Student: The target is a VWA domain-containing protein from Clostridium perfringens, possibly one domain of it.
Target sequence: MDKRGKNEVPSISINLIIDKSGSMSAEGGGVSKLTLAKEAAMKALENLREVDEISVIAFDDTYDEVVPLQKVGDKEAIKELISGFQIRGGTSIYPALEQGYNMQMQSSAKIKHTIL
Starting binder, the first parent sequence: RSYRDIARDFFDAFDRGDEDAMIRALRELADGEVSVRIDPNGNVHIIARRNGIIFHNVISRDALEILRREARESPDAARAFLTLALGVKLPARQ

Backbone model:
């Protein structure tokens, strides 16, 4: 049974697809591109409500589901998952796009927001 | 028209900054509403509305370059891009 109250704004499913390939180790002012991408992901998470959903895919020549599609509950747990993934390998984005689409199709949210 | 041909037209239009041509490329595959905007940072926003669902995709310049290369060489990559952009499962093609 759904016990959650309805919000006035439609729920959102956000899918973040983050490059973790070797080129992301490049630095500007002592901060890697990956660190900046993780910080942007953390800011996106902070803007989400508990009724919203989040998923995070990180890609190199394969992809990892860093955060499986889930409602935003414990933001600190999600932040820990985001902070923990490492730079690796080569670059191939389209399998991550396919998985991102599949994740979005499993959500009942009426606004599906994918960020690459 | 193959998915690779459509994706190529989309990316060529992006190079020209021609948002209307980008929309036209996507509309070869879509019955619903679709819009495209290139924001001041060069990121591409694709908004498709289908069956009461809004698909809003934001694609960075760096991601667009990776997608361009992959879609040129792989029909599967072109299909994956177009599927995401339009929010519709596209069938495999030759």
């Amino acid at each position: 049974m759904d016990k959650r109250g309805k919000n006035e704004v439609p729920s959102i499913s956000i899918n973040l697809i983050i490059d973790k390939s070797g080129s992301m180790s490049a630095e500007g002012g002592g901060v890697s591109k990956l660190t900046l991408a993780k910080e942007a992901a953390m800011k996106a998470l902070e803007n989400l409500r508990e009724v919203d959903e989040i998923s995070v895919i990180a890609f190199d020549d394969t992809y990892d589901e860093v955060v499986p599609l889930q409602k935003v509950g414990d933001k600190e747990a999600i932040k820990e998952l985001i902070s923990g993934f490492q730079i690796r390998g080569g670059t191939s984005i389209y399998p991550a796009l396919e998985q991102g689409y599949n994740m979005q199709m499993q959500s009942s949210a009426k606004i599906k927001h994918t960020i690459l | 028209r193959s998915y690779r041909d459509i994706a190529r037209d989309f990316f060529d239009a992006f190079d020209r900054g021609d948002e209307d041509a980008m929309i036209r490329a996507l509309r070869e595959l879509a019955d619903g509403e679709v819009s495209v905007r290139i924001d001041p940072n060069g990121n591409v926003h694709i908004i498709a509305r289908r069956n009461g669902i809004i698909f809003h995709n934001v694609i960075s310049r760096d991601a667009l370059e990776i997608l361009r290369r992959e879609a040129r060489e792989s029909p599967d990559a072109a299909r994956a891009f177009l599927t995401l952009a339009l929010g519709v499962k596209l069938p495999a093609r030759q």
Every structure and binding effect discussed here is computed; none is measured.

Student: Trial 1 makes the substitution Thr83Gln. Thr83 is in the binder's helix 4, against the target's Tyr101. What does the longer side chain do?

Tutor: It is computed to be unfavorable, so Thr83 stays. Gln83 still touches Tyr101, and the binder's Arg79 even gains a salt bridge with the target's Glu98, while Ala80 loses its contact there. The contacts don't clearly explain the loss; perhaps the bulkier side chain fits less well.

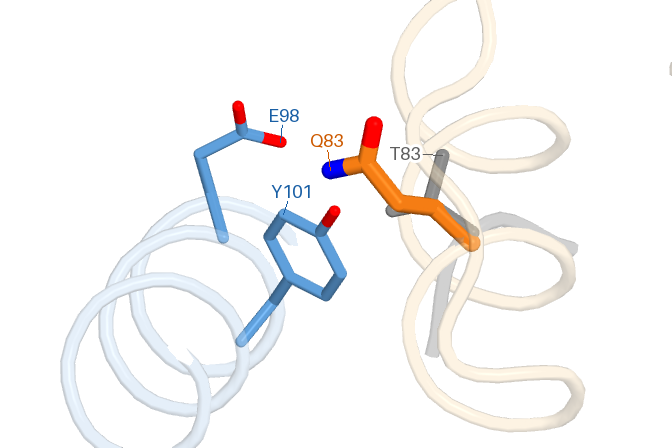
Close-up of Thr83Gln with target residues Glu98 and Tyr101; the old side chain is gray, the new one orange and the target blue. Throughout, dashed lines are the polar contacts of just the one model drawn; only those that persist from model to model count as bonds in the text.

Student: Trial 2 combines Leu67Tyr/Ala77Phe. Leu67, in helix 3, touches the target's Ile93 and Leu97; Ala77, in helix 4, touches its Tyr94. Do two aromatic rings help?

Tutor: The pair is much less likely to bind, by the model, and the parent sequence is unchanged. The model finds no trustworthy placement for either ring, so there are no new contacts to read. Both side chains are far larger than those they replace, and crowding is a plausible reason, but the trial can't say which one matters more.

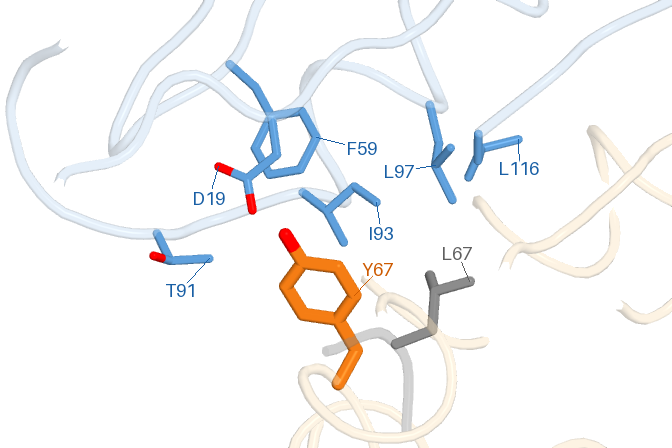
Close-up of Leu67Tyr, laid onto the earlier design's pose, with target residues Asp19, Phe59, Thr91, Ile93, Leu97 and Leu116.

Student: Trial 3 is Ala63Asp/Leu84His. Ala63, in helix 3, rests on the target's Leu116. Leu84, in helix 4, reaches the target's Leu97, Tyr101 and Thr114. What happens when both become more polar?

Tutor: Together they are predicted to bind more weakly, and neither is kept. Asp63 touches the target's Ile93 and Leu116 but comes close to its Asp19, and two negative charges probably repel. His84 keeps Leu97 and Thr114 but loses Tyr101. The two effects can't be separated here.

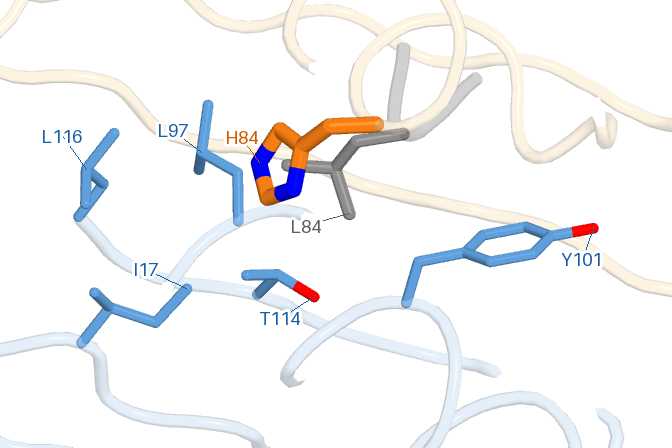
Close-up of Leu84His with target residues Ile17, Leu97, Tyr101, Thr114 and Leu116.

Student: Trial 4 is a single substitution, Glu70Asn. Glu70, in helix 3, lies against the target's Ser92 and Ile93, and its side chain hydrogen-bonds to the backbone of Ile93 and Tyr94. Can Asn do that job?

Tutor: Apparently not: the model expects far weaker binding, and Glu70 remains. No reliable pose emerges for Asn70. Asn is shorter than Glu and carries no charge, so it probably can't replace those hydrogen bonds.

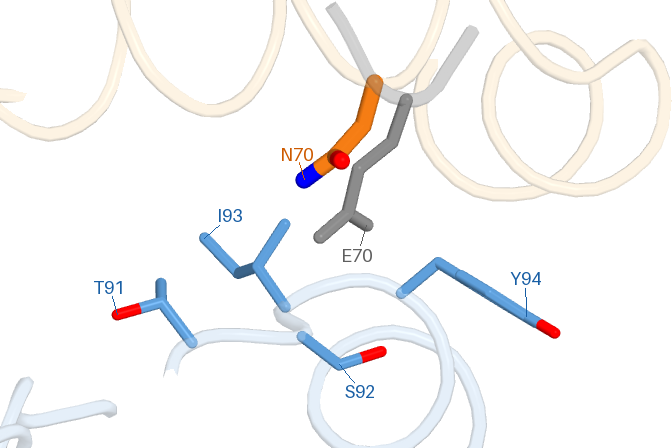
Close-up of Glu70Asn with target residues Thr91, Ser92, Ile93 and Tyr94.

Student: Trial 5 pairs Val58Leu/Asp76Arg. Val58, in strand 3, exchanges backbone hydrogen bonds with the target's Thr114 and Leu116. Asp76, in helix 4, touches the target's Tyr94. What does the model make of them?

Tutor: The pair is more likely to bind, by the model, so both substitutions enter the parent sequence. Leu58 keeps the backbone pairing and adds a contact with the target's Ile115. Arg76 stays on Tyr94 and forms a salt bridge with the target's Glu98. Swapping a negative charge for a positive one near Glu98 is a likely contributor, though the trial doesn't divide the credit.

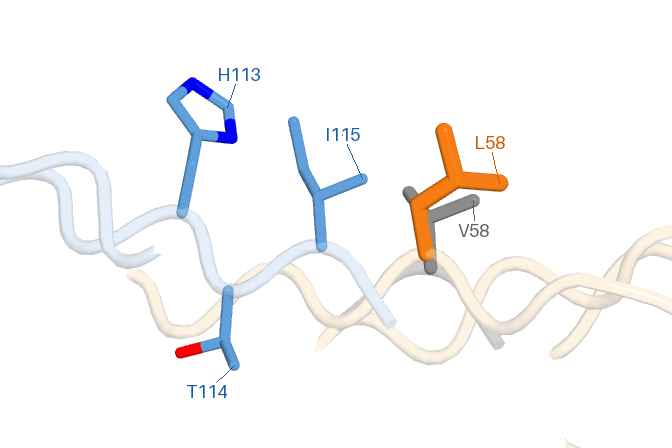
Close-up of Val58Leu with target residues His113, Thr114 and Ile115.

Student: Trial 6 tries Ala63Phe/Ala77Ile on that new parent sequence. Ala63 touches the target's Leu116, and Ala77 its Tyr94. Is more greasy surface an advantage?

Tutor: Not in this prediction: the double substitution is computed to be unfavorable, and both alanines stay. Phe63 reaches the target's Phe59, Ile93, Leu97 and Leu116, and Ile77 touches Ile93 and Tyr94. Yet the binder's Ile66 loses Phe59 and Thr91, and Leu67 loses Ile93. The added bulk seems to displace good neighbors.

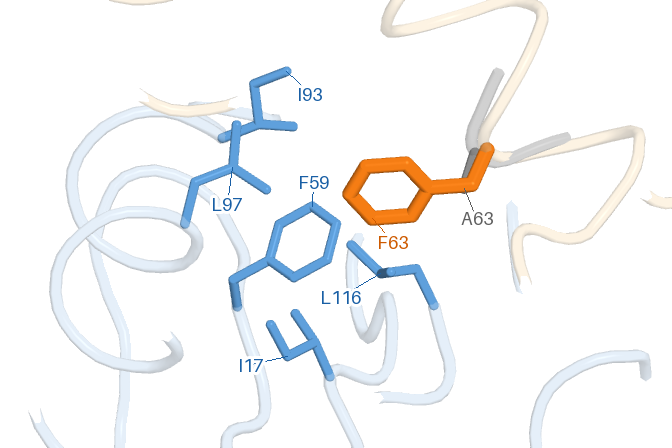
Close-up of Ala63Phe with target residues Ile17, Phe59, Ile93, Leu97 and Leu116.

Student: Trial 7 is Glu70Leu/Val88Ala. Glu70 has the contacts described in trial 4, while Val88, in a loop, only grazes the target's Tyr101. Could a greasy residue serve at 70?

Tutor: The model predicts a large drop in binding, and the parent sequence stands. Neither new residue is placed with any confidence. Leu70 can't make the side-chain hydrogen bonds of Glu70, which probably counts for much of this, but Val88Ala came along and its share is unknown.

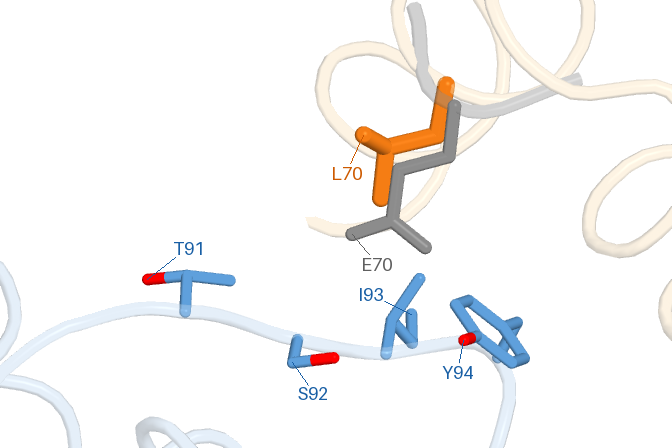
Close-up of Glu70Leu with target residues Thr91, Ser92, Ile93 and Tyr94.

Student: Trial 8 is Ser60Ala. Ser60, in a loop, is bonded to the backbone of the target's Leu116 twice over, through its own backbone and through its side chain. Does removing the hydroxyl matter?

Tutor: Yes, it is predicted to bind more weakly, and Ser60 is retained. Ala60 keeps the backbone-to-backbone bonding, but the side-chain hydrogen bond is gone, the likeliest reason for the loss. The binder's Lys89 also loses its contact with the target's Tyr101.

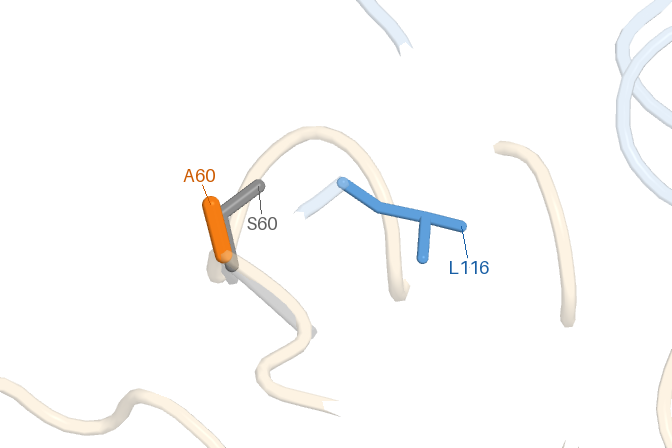
Close-up of Ser60Ala with target residue Leu116.

Student: Trial 9 is Leu67Asn. Leu67 touches the target's Ile93 and Leu97. How does a polar side chain do there?

Tutor: It makes essentially no difference by the model, so Leu67 stays. Asn67 keeps Ile93 and gives up Leu97, which the binder's Phe81 now touches instead. That substitute contact may offset the loss.

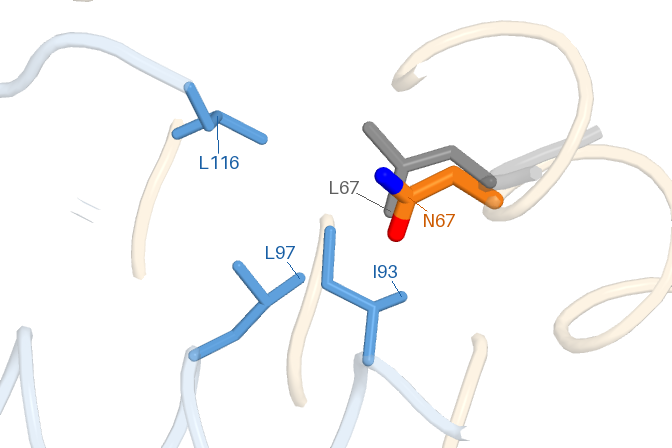
Close-up of Leu67Asn with target residues Ile93, Leu97 and Leu116.

Student: Trial 10 joins Phe55Ile/Glu70Asn. Phe55, in strand 3, covers the target's Met105 and Lys112; Glu70 is the helix 3 residue that hydrogen-bonds to the target's backbone. What comes of this pair?

Tutor: It is much less likely to bind, by the model, and is not adopted. Neither residue gets a dependable pose. Glu70Asn alone already gave a large loss in trial 4, so this result says little about Phe55Ile.

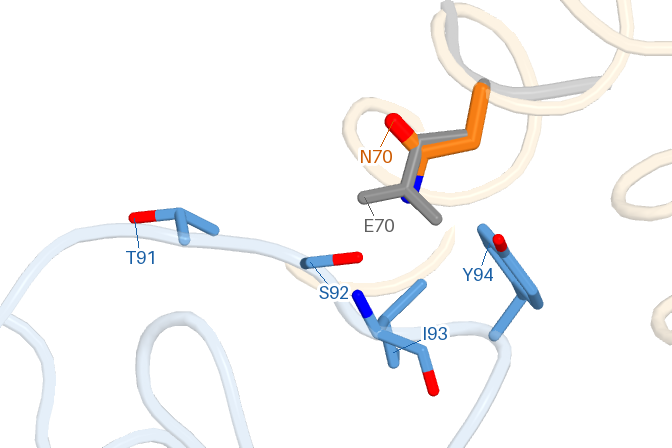
Close-up of Glu70Asn, laid onto the earlier design's pose, with target residues Thr91, Ser92, Ile93 and Tyr94.

Student: Trial 11 is Gly52Arg/Leu67Val. Gly52, in a loop, is at the fringe near the target's Lys110, and Leu67 touches Ile93 and Leu97. Does either register?

Tutor: The predicted binding is about level with the parent sequence, which is kept. Arg52 remains at the fringe. Val67 holds Ile93 but no longer touches Leu97, as expected of a shorter side chain, at no evident cost.

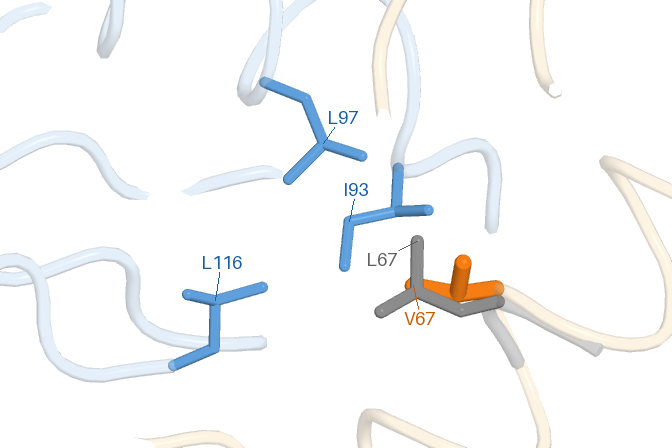
Close-up of Leu67Val with target residues Ile93, Leu97 and Leu116.

Student: Trial 12 is Gly52Glu/Leu84Pro. Gly52 is again the loop residue near the target's Lys110; Leu84 touches the target's Leu97, Tyr101 and Thr114. What does proline do in helix 4?

Tutor: This combination is computed to be unfavorable and is dropped. Pro84 keeps only Tyr101, and Glu52 gains nothing firm with Lys110. Losing greasy contact at 84 is the probable reason, although Gly52Glu can't be excluded.

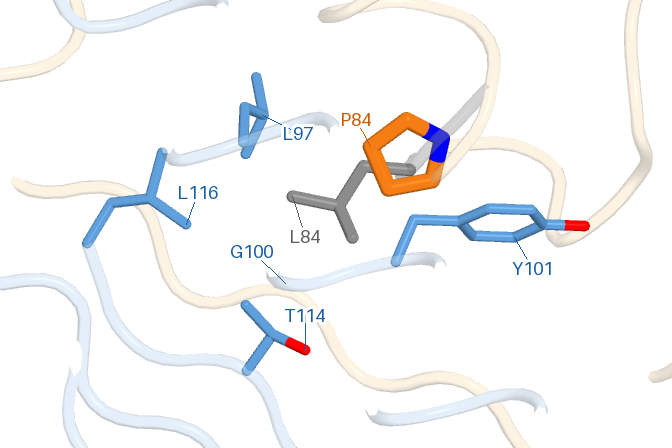
Close-up of Leu84Pro with target residues Leu97, Gly100, Tyr101, Thr114 and Leu116.

Student: Trial 13 is Arg76Glu, at the position that changed in trial 5. Arg76 touches the target's Tyr94 and has a salt bridge with its Glu98. What if the charge is reversed?

Tutor: Binding is expected to weaken, so Arg76 stays. Glu76 still touches Tyr94, but the salt bridge is gone. A negative side chain near Glu98 is a poor match, and this single substitution supports a real role for the arginine in trial 5.

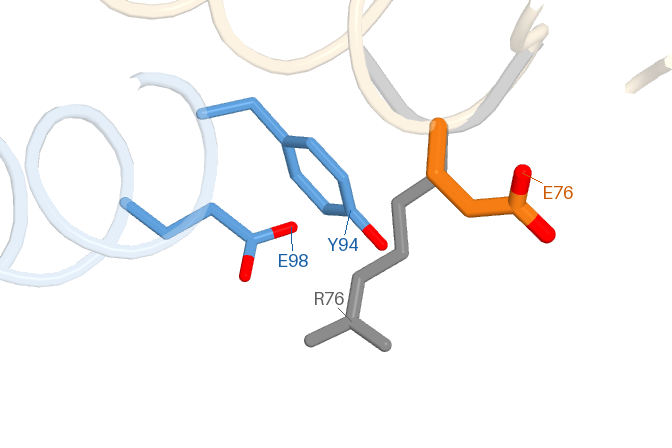
Close-up of Arg76Glu with target residues Tyr94 and Glu98.

Student: Trial 14 is Ile53Leu/Val88Asn. Ile53, in strand 3, lies along the target's Lys110 and Lys112, and Val88 only grazes Tyr101. Do these swaps matter?

Tutor: Hardly, according to the model: the variant comes out about even, and the parent sequence is retained. Leu53 touches the same two lysines, as a greasy side chain of equal size might, and Asn88 is as marginal as Val88. The binder's His56 does lose its hydrogen bond to the target's His113.

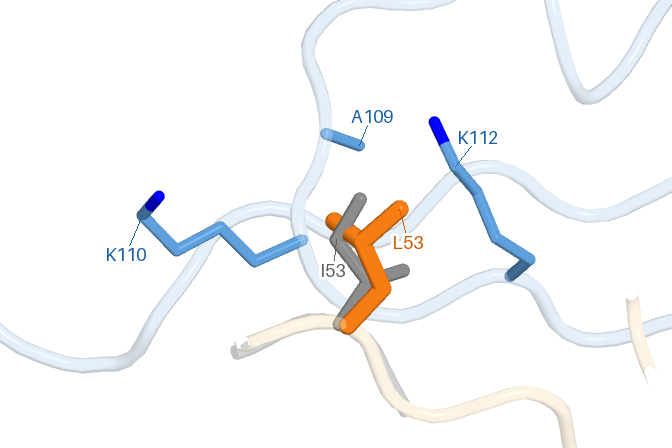
Close-up of Ile53Leu with target residues Ala109, Lys110 and Lys112.

Student: Trial 15 is Ile66Thr/Phe81Ser. Ile66, in helix 3, touches the target's Phe59, Thr91 and Ile93; Phe81, in helix 4, is just within reach of its Leu97. What if both turn small and polar?

Tutor: The pair is predicted to bind far more weakly, and neither is accepted. No believable pose is found for either residue. Both substitutions remove greasy bulk, and Ile66 has the more to lose at the interface, but the trial doesn't isolate it.

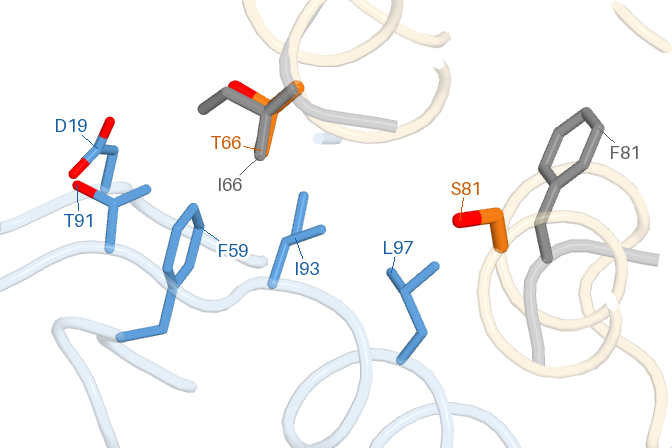
Close-up of Ile66Thr/Phe81Ser, laid onto the earlier design's pose, with target residues Asp19, Phe59, Thr91, Ile93 and Leu97.

Student: Trial 16 is Glu70Gln/Thr83Ile. Gln is as long as Glu but uncharged. Glu70 holds the target's backbone at Ile93 and Tyr94, and Thr83 sits on Tyr101. Is length enough?

Tutor: Not in this pairing, which is less likely to bind, by the model; both original residues stay. Gln70 hydrogen-bonds to the backbone of the target's Thr91 and Ile93, but loses its contact with Ser92. Ile83 still meets Tyr101, while the binder's Lys89 loses its backbone hydrogen bond to that tyrosine. The missing charge at 70 may contribute.

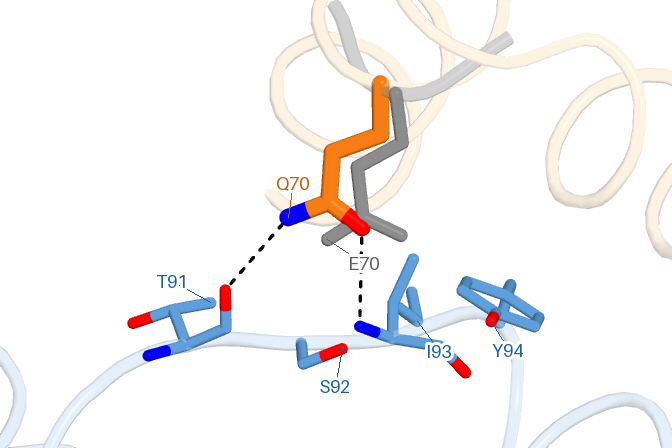
Close-up of Glu70Gln with target residues Thr91, Ser92, Ile93 and Tyr94.

Student: Trial 17 is His56Arg/Ser60Leu. His56, in strand 3, pairs by backbone with the target's Lys112 and Thr114, and also touches and hydrogen-bonds to His113. Ser60 bonds to Leu116 through backbone and side chain. What now?

Tutor: The model computes a large loss, and the parent sequence is unchanged. The backbone pairing survives at both positions, but the hydrogen bond to His113 and the side-chain bond to Leu116 vanish. Losing both is a reasonable explanation; their shares are unknown.

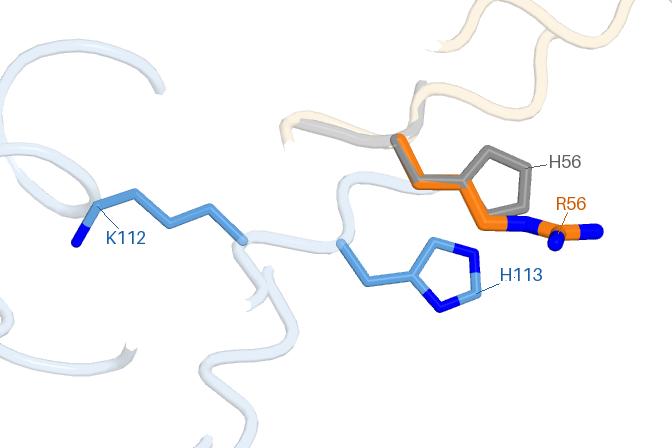
Close-up of His56Arg with target residues Lys112 and His113.

Student: Trial 18 is Ala63Asn, by itself. Ala63 touches the target's Leu116. How does a neutral polar residue fare?

Tutor: It is computed to be favorable, and Asn63 joins the parent sequence. It touches the target's Ile93 as well as Leu116. Asn is close in size to the Asp of trial 3 but has no negative charge to set against the target's Asp19, which may be why it is tolerated.

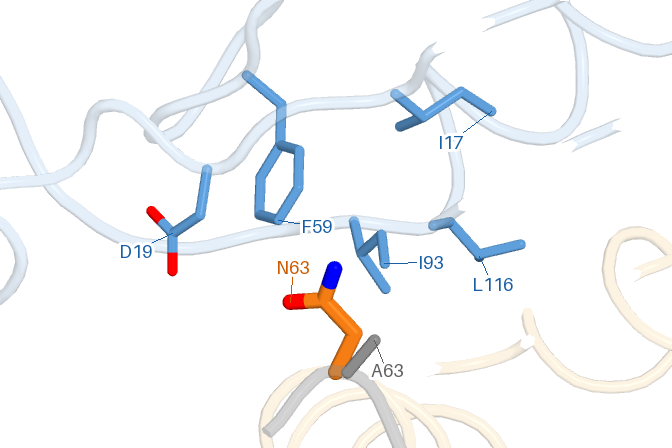
Close-up of Ala63Asn with target residues Ile17, Asp19, Phe59, Ile93 and Leu116.

Student: Trial 19 is Glu65Ala/Leu67Ile. Glu65, in helix 3, has no steady contact with the target, and Leu67 touches Ile93 and Leu97. Any effect?

Tutor: The pair is predicted to bind more tightly, so both are carried forward. Ala65 still touches nothing on the target, and Ile67 meets the same two residues as Leu67. The binder's Glu70 regains Ile93 but loses a hydrogen bond to Ser92. These contacts don't explain the gain, nor show which substitution brings it.

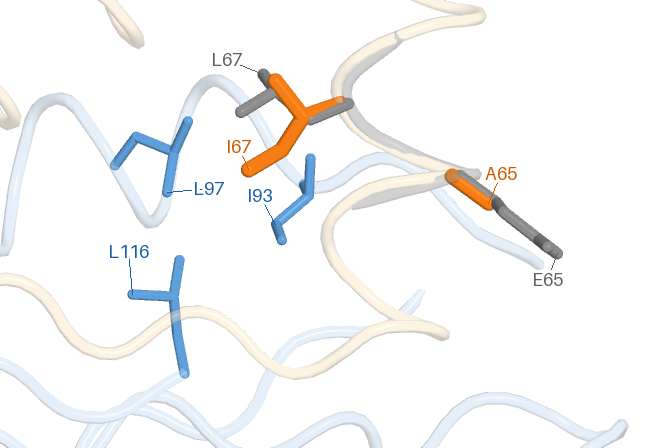
Close-up of Leu67Ile/Glu65Ala with target residues Ile93, Leu97 and Leu116.

Student: Which design is best overall, then?

Tutor: The one from trial 19, with Val58Leu, Asp76Arg, Ala63Asn, Glu65Ala and Leu67Ile. It is predicted to bind far better than the start.
Final binder: RSYRDIARDFFDAFDRGDEDAMIRALRELADGEVSVRIDPNGNVHIIARRNGIIFHNLISRDNLAIIRREARESPRAARAFLTLALGVKLPARQ

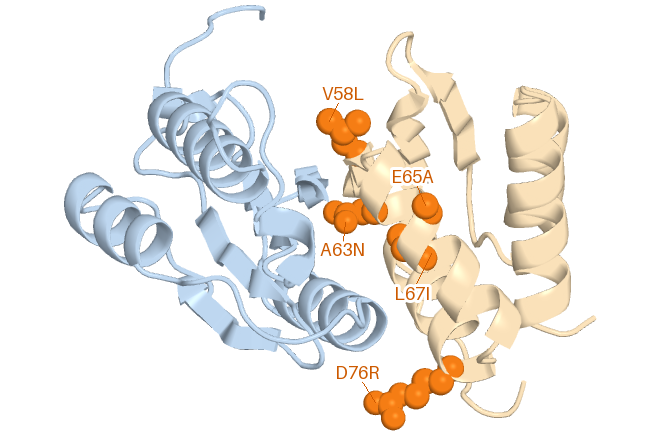
The whole final complex, with the target pale blue, the binder pale orange and the side chains that differ from the start as orange spheres.

Student: What does this target want from a binder?

Tutor: The predictions favor a strand, residues 53 to 60, pairing by backbone with the target's strand from Lys110 to Leu116. Greasy side chains suit 53 and 58, and Ser60 should keep its hydroxyl. His56 looks worth keeping, though it was tested only alongside Ser60Leu.

In helix 3, Glu70 is the clearest requirement: Asn alone costs a great deal, and Leu and Gln also lose in pairs. Position 66 seems to need a greasy residue, with the doubt that its only test included Phe81Ser. Position 67 accepts Ile, Leu, Val or even Asn, but Tyr fails in company with Ala77Phe. At 63, a small neutral polar residue is favored; avoid negative charge near the target's Asp19, and probably large aromatics.

In helix 4, position 76 wants a positive charge facing the target's Glu98. Keep Thr83 small, and prefer Leu84, since His and Pro there both lose, if only in pairs. Ala77 is best left small, on similarly shared evidence.